Engineer: The target is a SPOR domain-containing protein from unclassified Cyanobacteriota, possibly just one domain of it. Its site combines hydrophobic strands with a helix and nearby loops, and our minibinder has two helices.

Target sequence: MVKLSLFLYRPKHYFFRLIMGLLWLGGIAPLTLGQSLPTCKPPGESEHVLIVITNTFNKQRQVRGVLPSSFNAMTCTQSKDIVTRIGGFPSLESARNWAKRINESVGLTAFIAPPSVPVRVKPLVSYTPKVLGEGFAVLVDFLNQLEVVRNVLQGVKTNVGVVAYQQRVYLLVAHTISPEKAATTLKDLSDRGFVVTLVNAADVVLLRSKITALSL

Starting binder: QQQEEEEEEEEDEEMEEMAERFLNNLERMLESDEEGGNNEELEELLQQFLSYFQRFFERRRRQ

The two are predicted to dock like this:
């Protein structure tokens, strides 16, 4: 049984590699990276992919020897590693079964890369639009109705912003570190008949801090 | 490489441009005095923005 916890420890291995490199300042560490292979493609939307670190030709042959020739195996680079990417798994269970077989047959660990999923699964590392910040955000769902937007603009005394949260667009009516102020705002707007939610402001992407509409 | 850094910079500019277009159109629709507004146009505008927004984040996660 392969533990998924090994997959979760990959970022820690990056951290340890950096620290180990500092501790070995007096030695020459052989680098097996720098091949001119293509960069590994991410998984498709319904595709699970196995990633096996295969920094030598013998390891690449061993992995390919376990697999039927019909499997979509590719040698490519990821982060500085030479890997064998095996795509085309329609389910996590099928990927796990083959990861186990690779491990049992040739002693190599296969990491499972899941299908591309909505951005809510991981925060973006290389691009993060203006995150609102710490605290609580009170959001109004305007239900794809301009009249709701107008009613919020007329009924809220402060600036009303526009945000993205969990792949939807909302009106931002409050951002505060005070849970009591956030709850009061939530209750007031809910009592007026608005569809309101209270969320962690760190998960909110600010698109515009103030809607400028002249027909108040 | 440098090509990826240039693509990320261009994607950031594209995302800002798409968000600005969405927000300017939203404000235009709000400033119109037509009753109820055009909720079908709003829904299409939202879908266009959100499909780009999601694709942008997915591309960066895949890279």
């Amino acid at each position: 049984m392969v533990k998924l916890s090994l997959f979760l420890y990959r970022p820690k291995h990056y951290f340890f590699r950096l620290i180990m490199g500092l501790l070995w300042l007096g030695g020459i560490a052989p680098l097996t990276l720098g091949q001119s292979l293509p960069t590994c493609k991410p998984p498709g939307e319904s595709e699970h992919v196995l990633i096996v670190i295969t920094n030598t030709f013998n390891k690449q042959r061993q992995v390919r020897g376990v697999l039927p020739s019909s499997f979509n195996a590719m040698t490519c680079t990821q982060s500085k590693d030479i890997v064998t990417r095996i795509g085309g798994f329609p389910s996590l269970e099928s990927a796990r079964n083959w990861a186990k077989r690779i491990n049992e047959s040739v002693g190599l660990t296969a990491f499972i890369a899941p299908p591309s999923v909505p951005v809510r699964v991981k925060p973006l590392v290389s691009y993060t639009p203006k995150v609102l910040g710490e605290g609580f955000a009170v959001l109004v769902d305007f239900l794809n109705q301009l009249e709701v937007v107008r009613n919020v603009l007329q009924g809220v005394k402060t600036n009303v912003g526009v945000v993205a949260y969990q792949q939807r667009v909302y009106l931002l009516v409050a951002h505060t570190i005070s849970p009591e102020k956030a709850a009061t705002t939530l209750k007031d707007l809910s009592d007026r008949g608005f569809v309101v939610t209270l969320v962690n402001a760190a998960d909110v992407v600010l698109l515009r801090s103030k809607i400028t509409a002249l027909s108040l | 490489q440098q090509q990826e850094e240039e693509e990320e910079e261009e994607e950031d500019e594209e995302m800002e441009e798409m968000a600005e277009r969405f927000l300017n159109n939203l404000e235009r629709m709000l400033e119109s005095d037509e009753e109820g507004g055009n909720n079908e146009e709003l829904e299409e505008l939202l879908q266009q923005f959100l499909s780009y927004f999601q694709r942008f984040f997915e591309r960066r996660r895949r890279q």

Analyst: All structures and binding effects here come from computation, not from laboratory measurement. Initially, binder Phe22, Leu23, Phe49 and Phe53 cover the target's strands, while binder Leu30 and Leu42 meet the region around target Leu146. Binder Glu20 and Glu27 form salt bridges with target Arg208.

Engineer: What happens with the binder mutations Met15 to Arg, Leu23 to Ser and Leu50 to Ile?

Analyst: Predicted affinity is much lower, and the candidate cannot be placed reliably. In the first helix, Met15 has no stable partner, but Leu23 rests against target Val162, Leu207 and Arg208. Leu50, in the second, meets target Gln167 through Val169. Small, polar serine probably leaves hydrophobic surface uncovered, though its effect is not isolated.

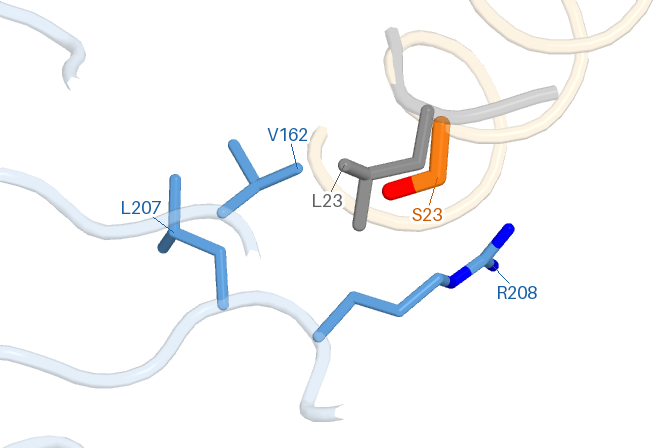
Leu23 to Ser, overlaid on the earlier pose, with the old side chain gray, the new one orange, and target Val162, Leu207 and Arg208 blue. Only one of the repeated predictions is pictured each time, with dashes for its possible hydrogen bonds; the text goes by what most predictions agree on, which may be fewer bonds.

Engineer: How about Glu31 to Ala and Gly37 to Ala?

Analyst: Predicted affinity is essentially unchanged, so the starting design remains the current lead. Position 31 gives up target Ala213 and Leu214, and loop position 37 stops grazing target Leu146 and Arg150. Those contacts may be dispensable, or offset by binder Leu30 reaching target Ala213.

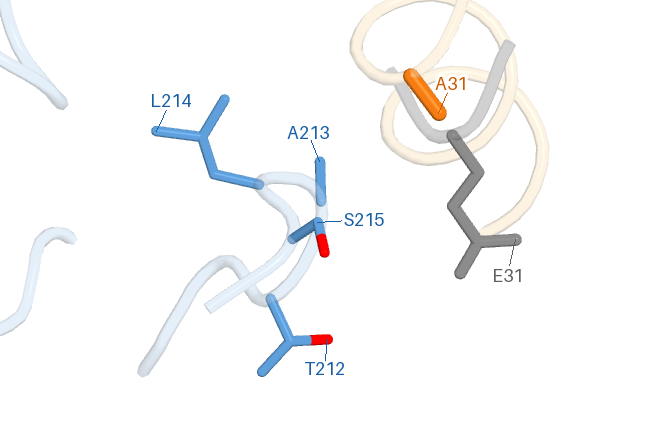
Glu31 to Ala beside target Thr212, Ala213, Leu214 and Ser215.

Engineer: And Phe22 to Glu, Glu31 to Asp and Asn38 to Gln?

Analyst: This candidate is predicted to bind far more weakly, with no dependable placement. Phe22 originally covers target Val169, where a carboxylate would be costly to bury. That seems the likeliest cause, since position 31 tolerates alanine and Asn38 only brushes target Leu146.

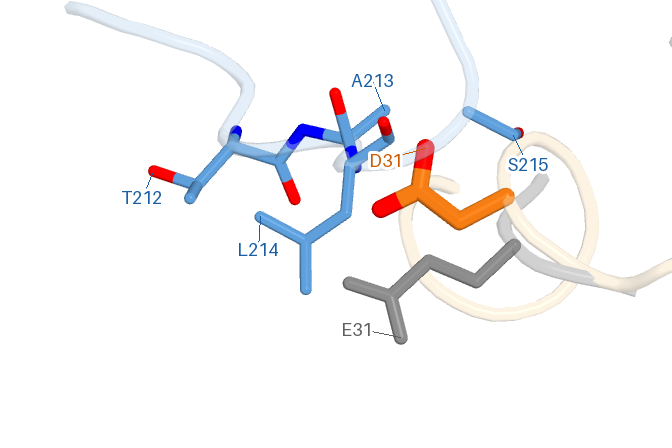
Glu31 to Asp, overlaid on the earlier pose near target Thr212 through Ser215.

Engineer: In the second helix, what about Asn39 to Ser, Leu42 to Trp and Phe57 to Val?

Analyst: The modelled interaction gets weaker. Ser39 loses asparagine's contact with target Gln145 and its hydrogen bond to the target Leu146 backbone. Trp42 retains target Phe142, Asn144 and Leu146 and adds a backbone hydrogen bond, but also loses Gln145. Val57 merely skims target Gln167. Serine may be too short here, or tryptophan too bulky.

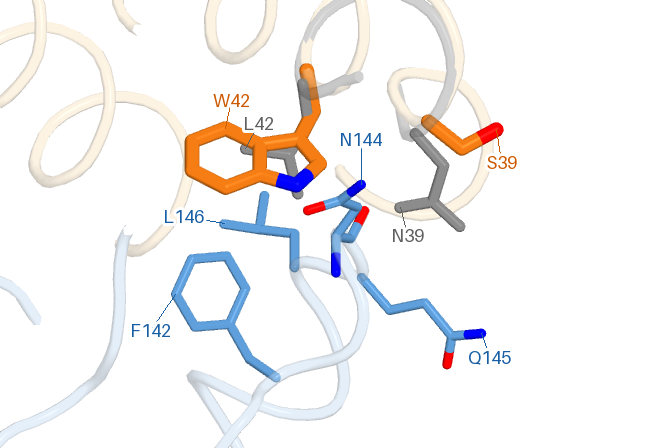
Leu42 to Trp and Asn39 to Ser with target Phe142, Asn144, Gln145 and Leu146.

Engineer: What do Leu42 to His and Arg62 to Leu do?

Analyst: The predicted effect is strongly negative. Of leucine's target partners, His42 keeps only Leu146, and binder Asn39 loses its hydrogen bond as the binder shifts. Position 62 has no lasting contact either way, which suggests the polar histidine ring replaces leucine poorly.

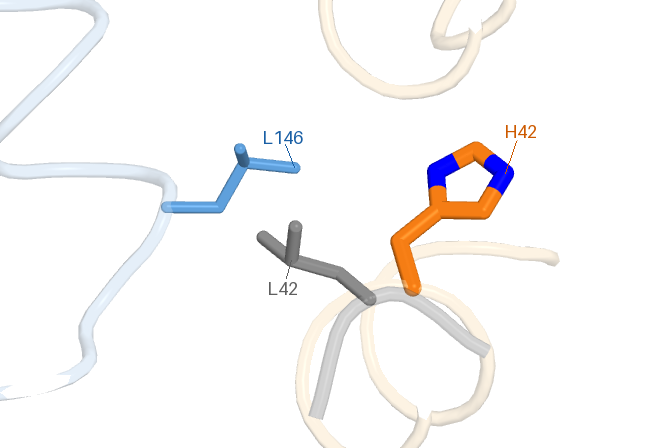
Leu42 to His beside target Leu146.

Engineer: And Glu27 to Leu, Arg60 to Tyr and Arg62 to Lys?

Analyst: Predicted affinity is lower. Leucine cannot reproduce Glu27's salt bridge to target Arg208 or its hydrogen bond to the target Thr212 backbone, and binder Glu20 loses its bridge too. Lys62 stays unengaged. Tyr60 reaches target Pro129 and binder Glu40 pairs with target Arg96, apparently without making up the loss.

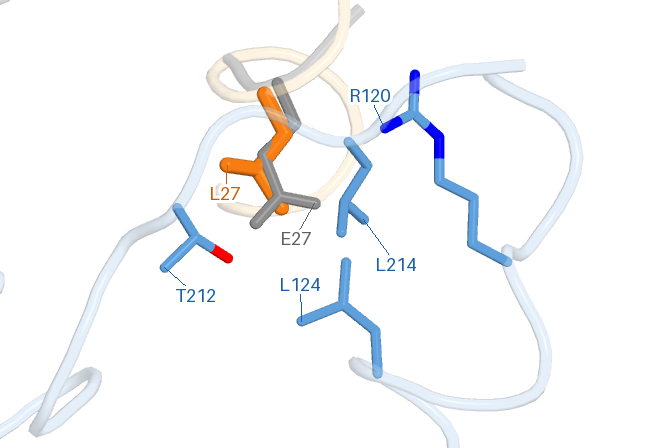
Glu27 to Leu with target Arg120, Leu124, Thr212 and Leu214.

Engineer: What about Leu26 to Glu, Leu30 to Ile and Ser32 to Glu?

Analyst: The modelled interaction gets much weaker, and its geometry is uncertain. In the current lead, Leu26 lies lightly against target Leu146 and Val162, Leu30 meets target Leu146 and Val149, and the backbones of Leu30 and Ser32 hydrogen-bond to target Arg150. Charge near hydrophobic surface, or altered branching at 30, could upset this arrangement.

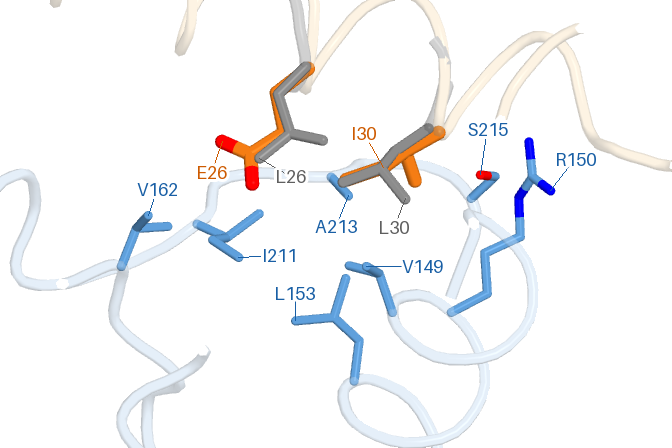
Leu30 to Ile and Leu26 to Glu, overlaid on the earlier pose near target Val149, Arg150, Leu153 and Val162.

Engineer: How do Met15 to Thr and Ala19 to Lys fare?

Analyst: The candidate is predicted to bind more tightly and becomes the current lead. Neither first-helix position had a stable contact before. Now both meet target Tyr127, and Lys19 also reaches target Leu207, plausibly using the hydrocarbon stretch that alanine lacks. As the binder shifts, its Leu30 gains target Leu153 and its Phe56 gains target Pro129. Either mutation could be responsible.

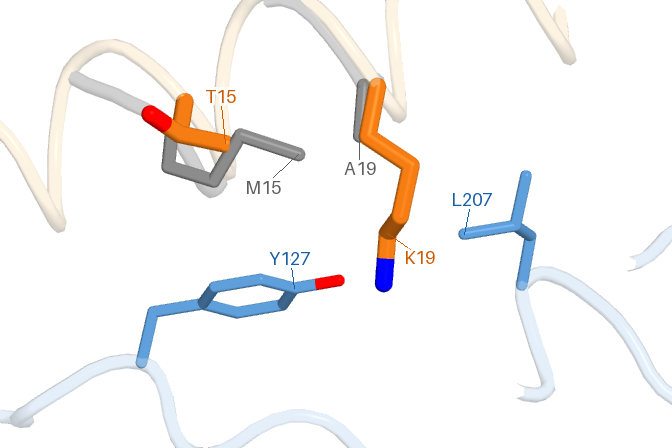
Ala19 to Lys and Met15 to Thr with target Tyr127 and Leu207.

Engineer: From that lead, what about Glu9 to Asp and Glu27 to Arg?

Analyst: Predicted affinity is far lower, and no trustworthy arrangement emerges. Glu9 has no regular partner, whereas Glu27 bonds with target Arg208 and Thr212. Arginine there would face another positive charge. Together with the leucine result, this suggests position 27 needs its acid.

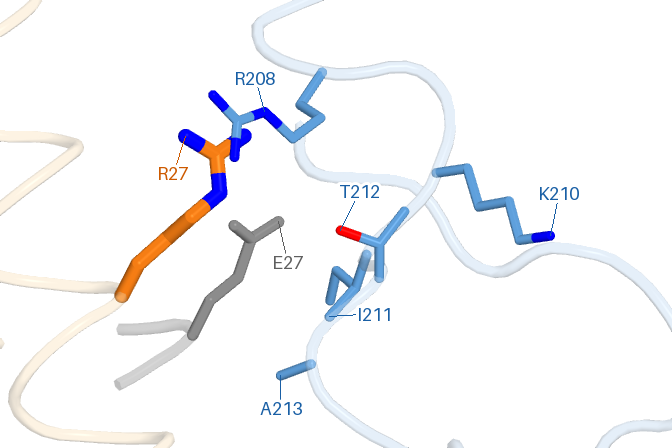
Glu27 to Arg, overlaid on the earlier pose near target Arg208, Lys210 and Thr212.

Engineer: And Glu14 to Asp, Glu20 to Lys and Glu31 to Lys?

Analyst: These have a large negative predicted effect. Position 14 stays off the interface, Lys20 loses the salt bridge to target Arg208, and position 31 trades target Ala213 for Leu214. Binder Asn24 gains a hydrogen bond to that arginine, but the charge reversals probably cost more.

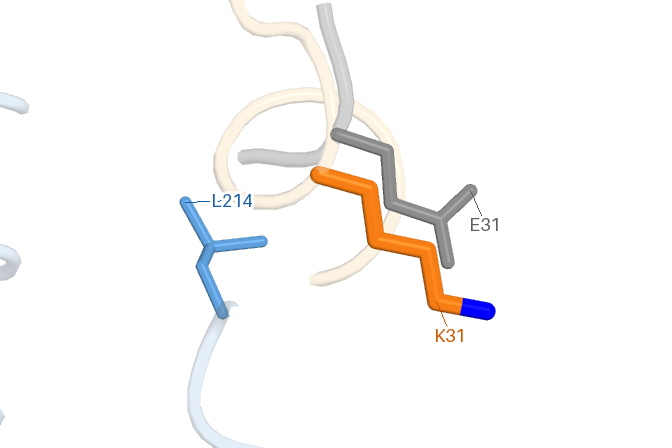
Glu31 to Lys beside target Leu214.

Engineer: What comes of Glu13 to Asp, Leu26 to Val and Met29 to Glu?

Analyst: The binder is predicted to bind much more weakly, and its position is unresolved. In the current lead, Glu13 is unengaged, while Met29 lies against target Leu146. Glutamate would put charge on that hydrophobic side chain, and the shorter valine may withdraw from a surface Leu26 scarcely reaches.

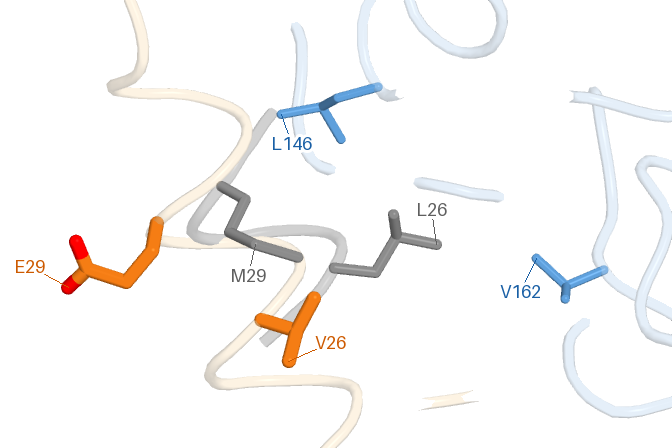
Met29 to Glu and Leu26 to Val, overlaid on the earlier pose near target Leu146 and Val162.

Engineer: How about Glu11 to Arg, Glu13 to Lys and Phe53 to Lys?

Analyst: The predicted effect is negative. Positions 11 and 13 have no persistent contacts before or after. Phe53 covers target Ala164 and Val205, but lysine only grazes Ala164, so losing the ring is the likely problem. Binder Lys19 also loses target Tyr127, and binder Phe56 loses target Pro129.

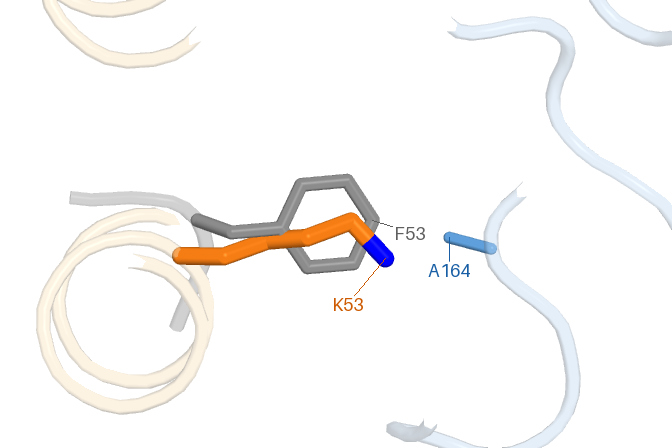
Phe53 to Lys beside target Ala164.

Engineer: And Glu7 to Lys, Leu30 to Phe and Asn39 to His?

Analyst: Predicted affinity is much lower, with no convincing fit. Leu30 nestles among target Leu146, Val149, Arg150 and Leu153, where phenylalanine may be too large. Histidine may also forfeit Asn39's bond to the target backbone, while Glu7 only brushes target Lys12. Their effects cannot be separated.

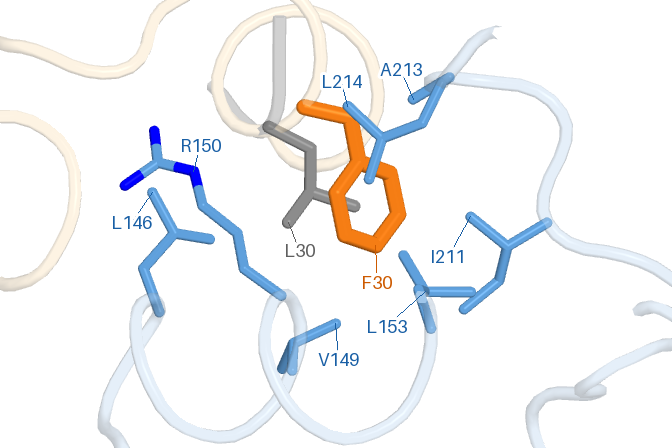
Leu30 to Phe, overlaid on the earlier pose near target Leu146, Val149, Arg150 and Leu153.

Engineer: What about Asn38 to Lys and Leu42 to Gln?

Analyst: The modelled interaction gets far weaker, leaving the orientation in doubt. Asn38 hardly engages the target, but Leu42 sits against target Phe142 and Asn144 through Leu146. As with histidine, a polar replacement seems ill suited to that patch.

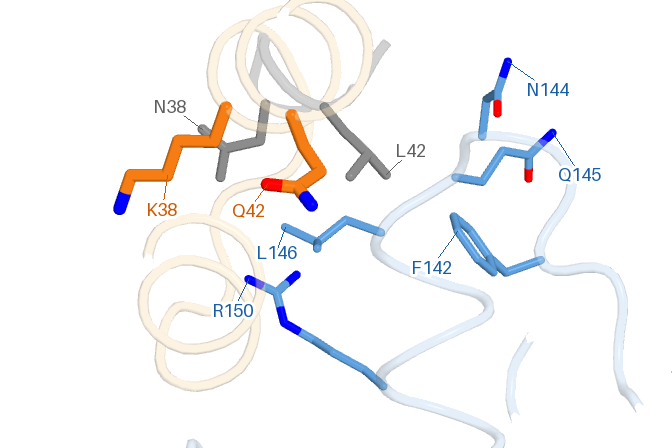
Leu42 to Gln and Asn38 to Lys, overlaid on the earlier pose near target Phe142, Asn144, Gln145 and Leu146.

Engineer: What happens with Glu13 to Arg, Leu26 to Met and Gln48 to Leu?

Analyst: Predicted affinity is higher, making this the current lead. Where Leu26 only skims target Leu146 and Val162, Met26 reaches target Ile211. Binder Asn24 gains a hydrogen bond to target Arg208, although binder Leu30 and Leu42 shed some contacts. Positions 13 and 48 remain unengaged, so methionine's longer, flexible chain is a plausible but unproven explanation.

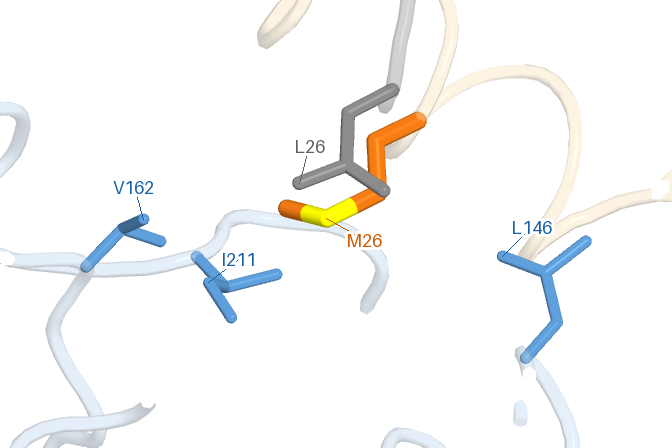
Leu26 to Met with target Leu146, Val162 and Ile211.

Engineer: And Glu34 to Ala, Glu44 to Tyr and Gln47 to Asp?

Analyst: The modelled interaction gets stronger, and all three mutations are kept. Glu44 had no stable partner, but Tyr44, in the second helix, lies against target Ile51 and Phe111 through Pro114 and hydrogen-bonds to target Gln78. A ring with a polar tip seems well matched to that surface. Loop position 34 still only grazes target Arg150, and 47 stays free. Binder Arg28 and Met29 also gain target Val117 and Pro114, respectively, so tyrosine may not act alone.

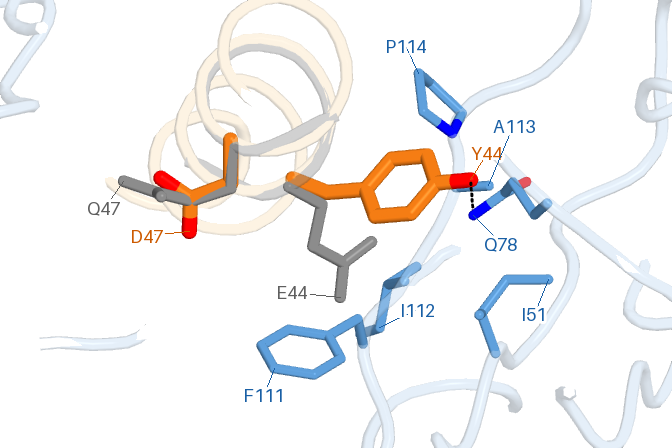
Glu44 to Tyr and Gln47 to Asp with target Ile51, Gln78 and Phe111 through Pro114.

Engineer: Which design is best overall?

Analyst: That last candidate, which is predicted to bind far more tightly than the start. It carries Arg13, Thr15, Lys19, Met26, Ala34, Tyr44, Asp47 and Leu48.

Final binder: QQQEEEEEEEEDRETEEMKERFLNNMERMLESDAEGGNNEELEYLLDLFLSYFQRFFERRRRQ

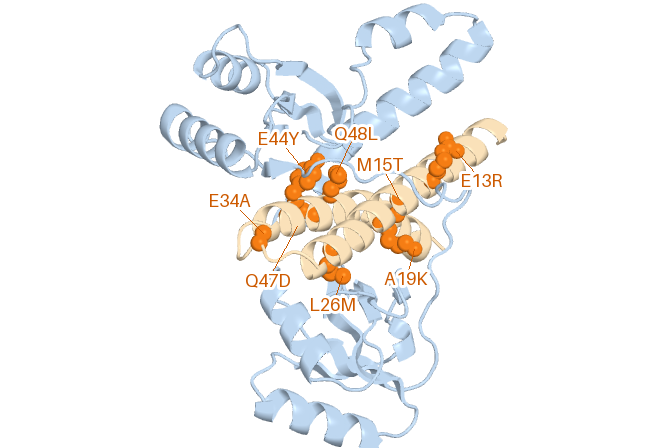
The whole final complex, with the target pale blue, the binder pale orange, and side chains that differ from the start as orange spheres.

Engineer: So what does this target want from a binder?

Analyst: The predictions favor hydrophobic binder residues at 22, 23 and 53 over the target's strands, with Met29, Leu30 and Leu42 around target Leu146 and Asn39 bonding to its backbone. They favor acids at binder positions 20 and 27, facing target Arg208. They also favor extending the interface, with binder Thr15 and Lys19 at target Tyr127, Met26 at target Ile211, and Tyr44 near target Phe111.

Because the mutations come in groups, each preference is an inference. Still, the predictions argue against polar or charged replacements at the hydrophobic positions, large rings at 30 or 42, and positive charge at 20 or 27.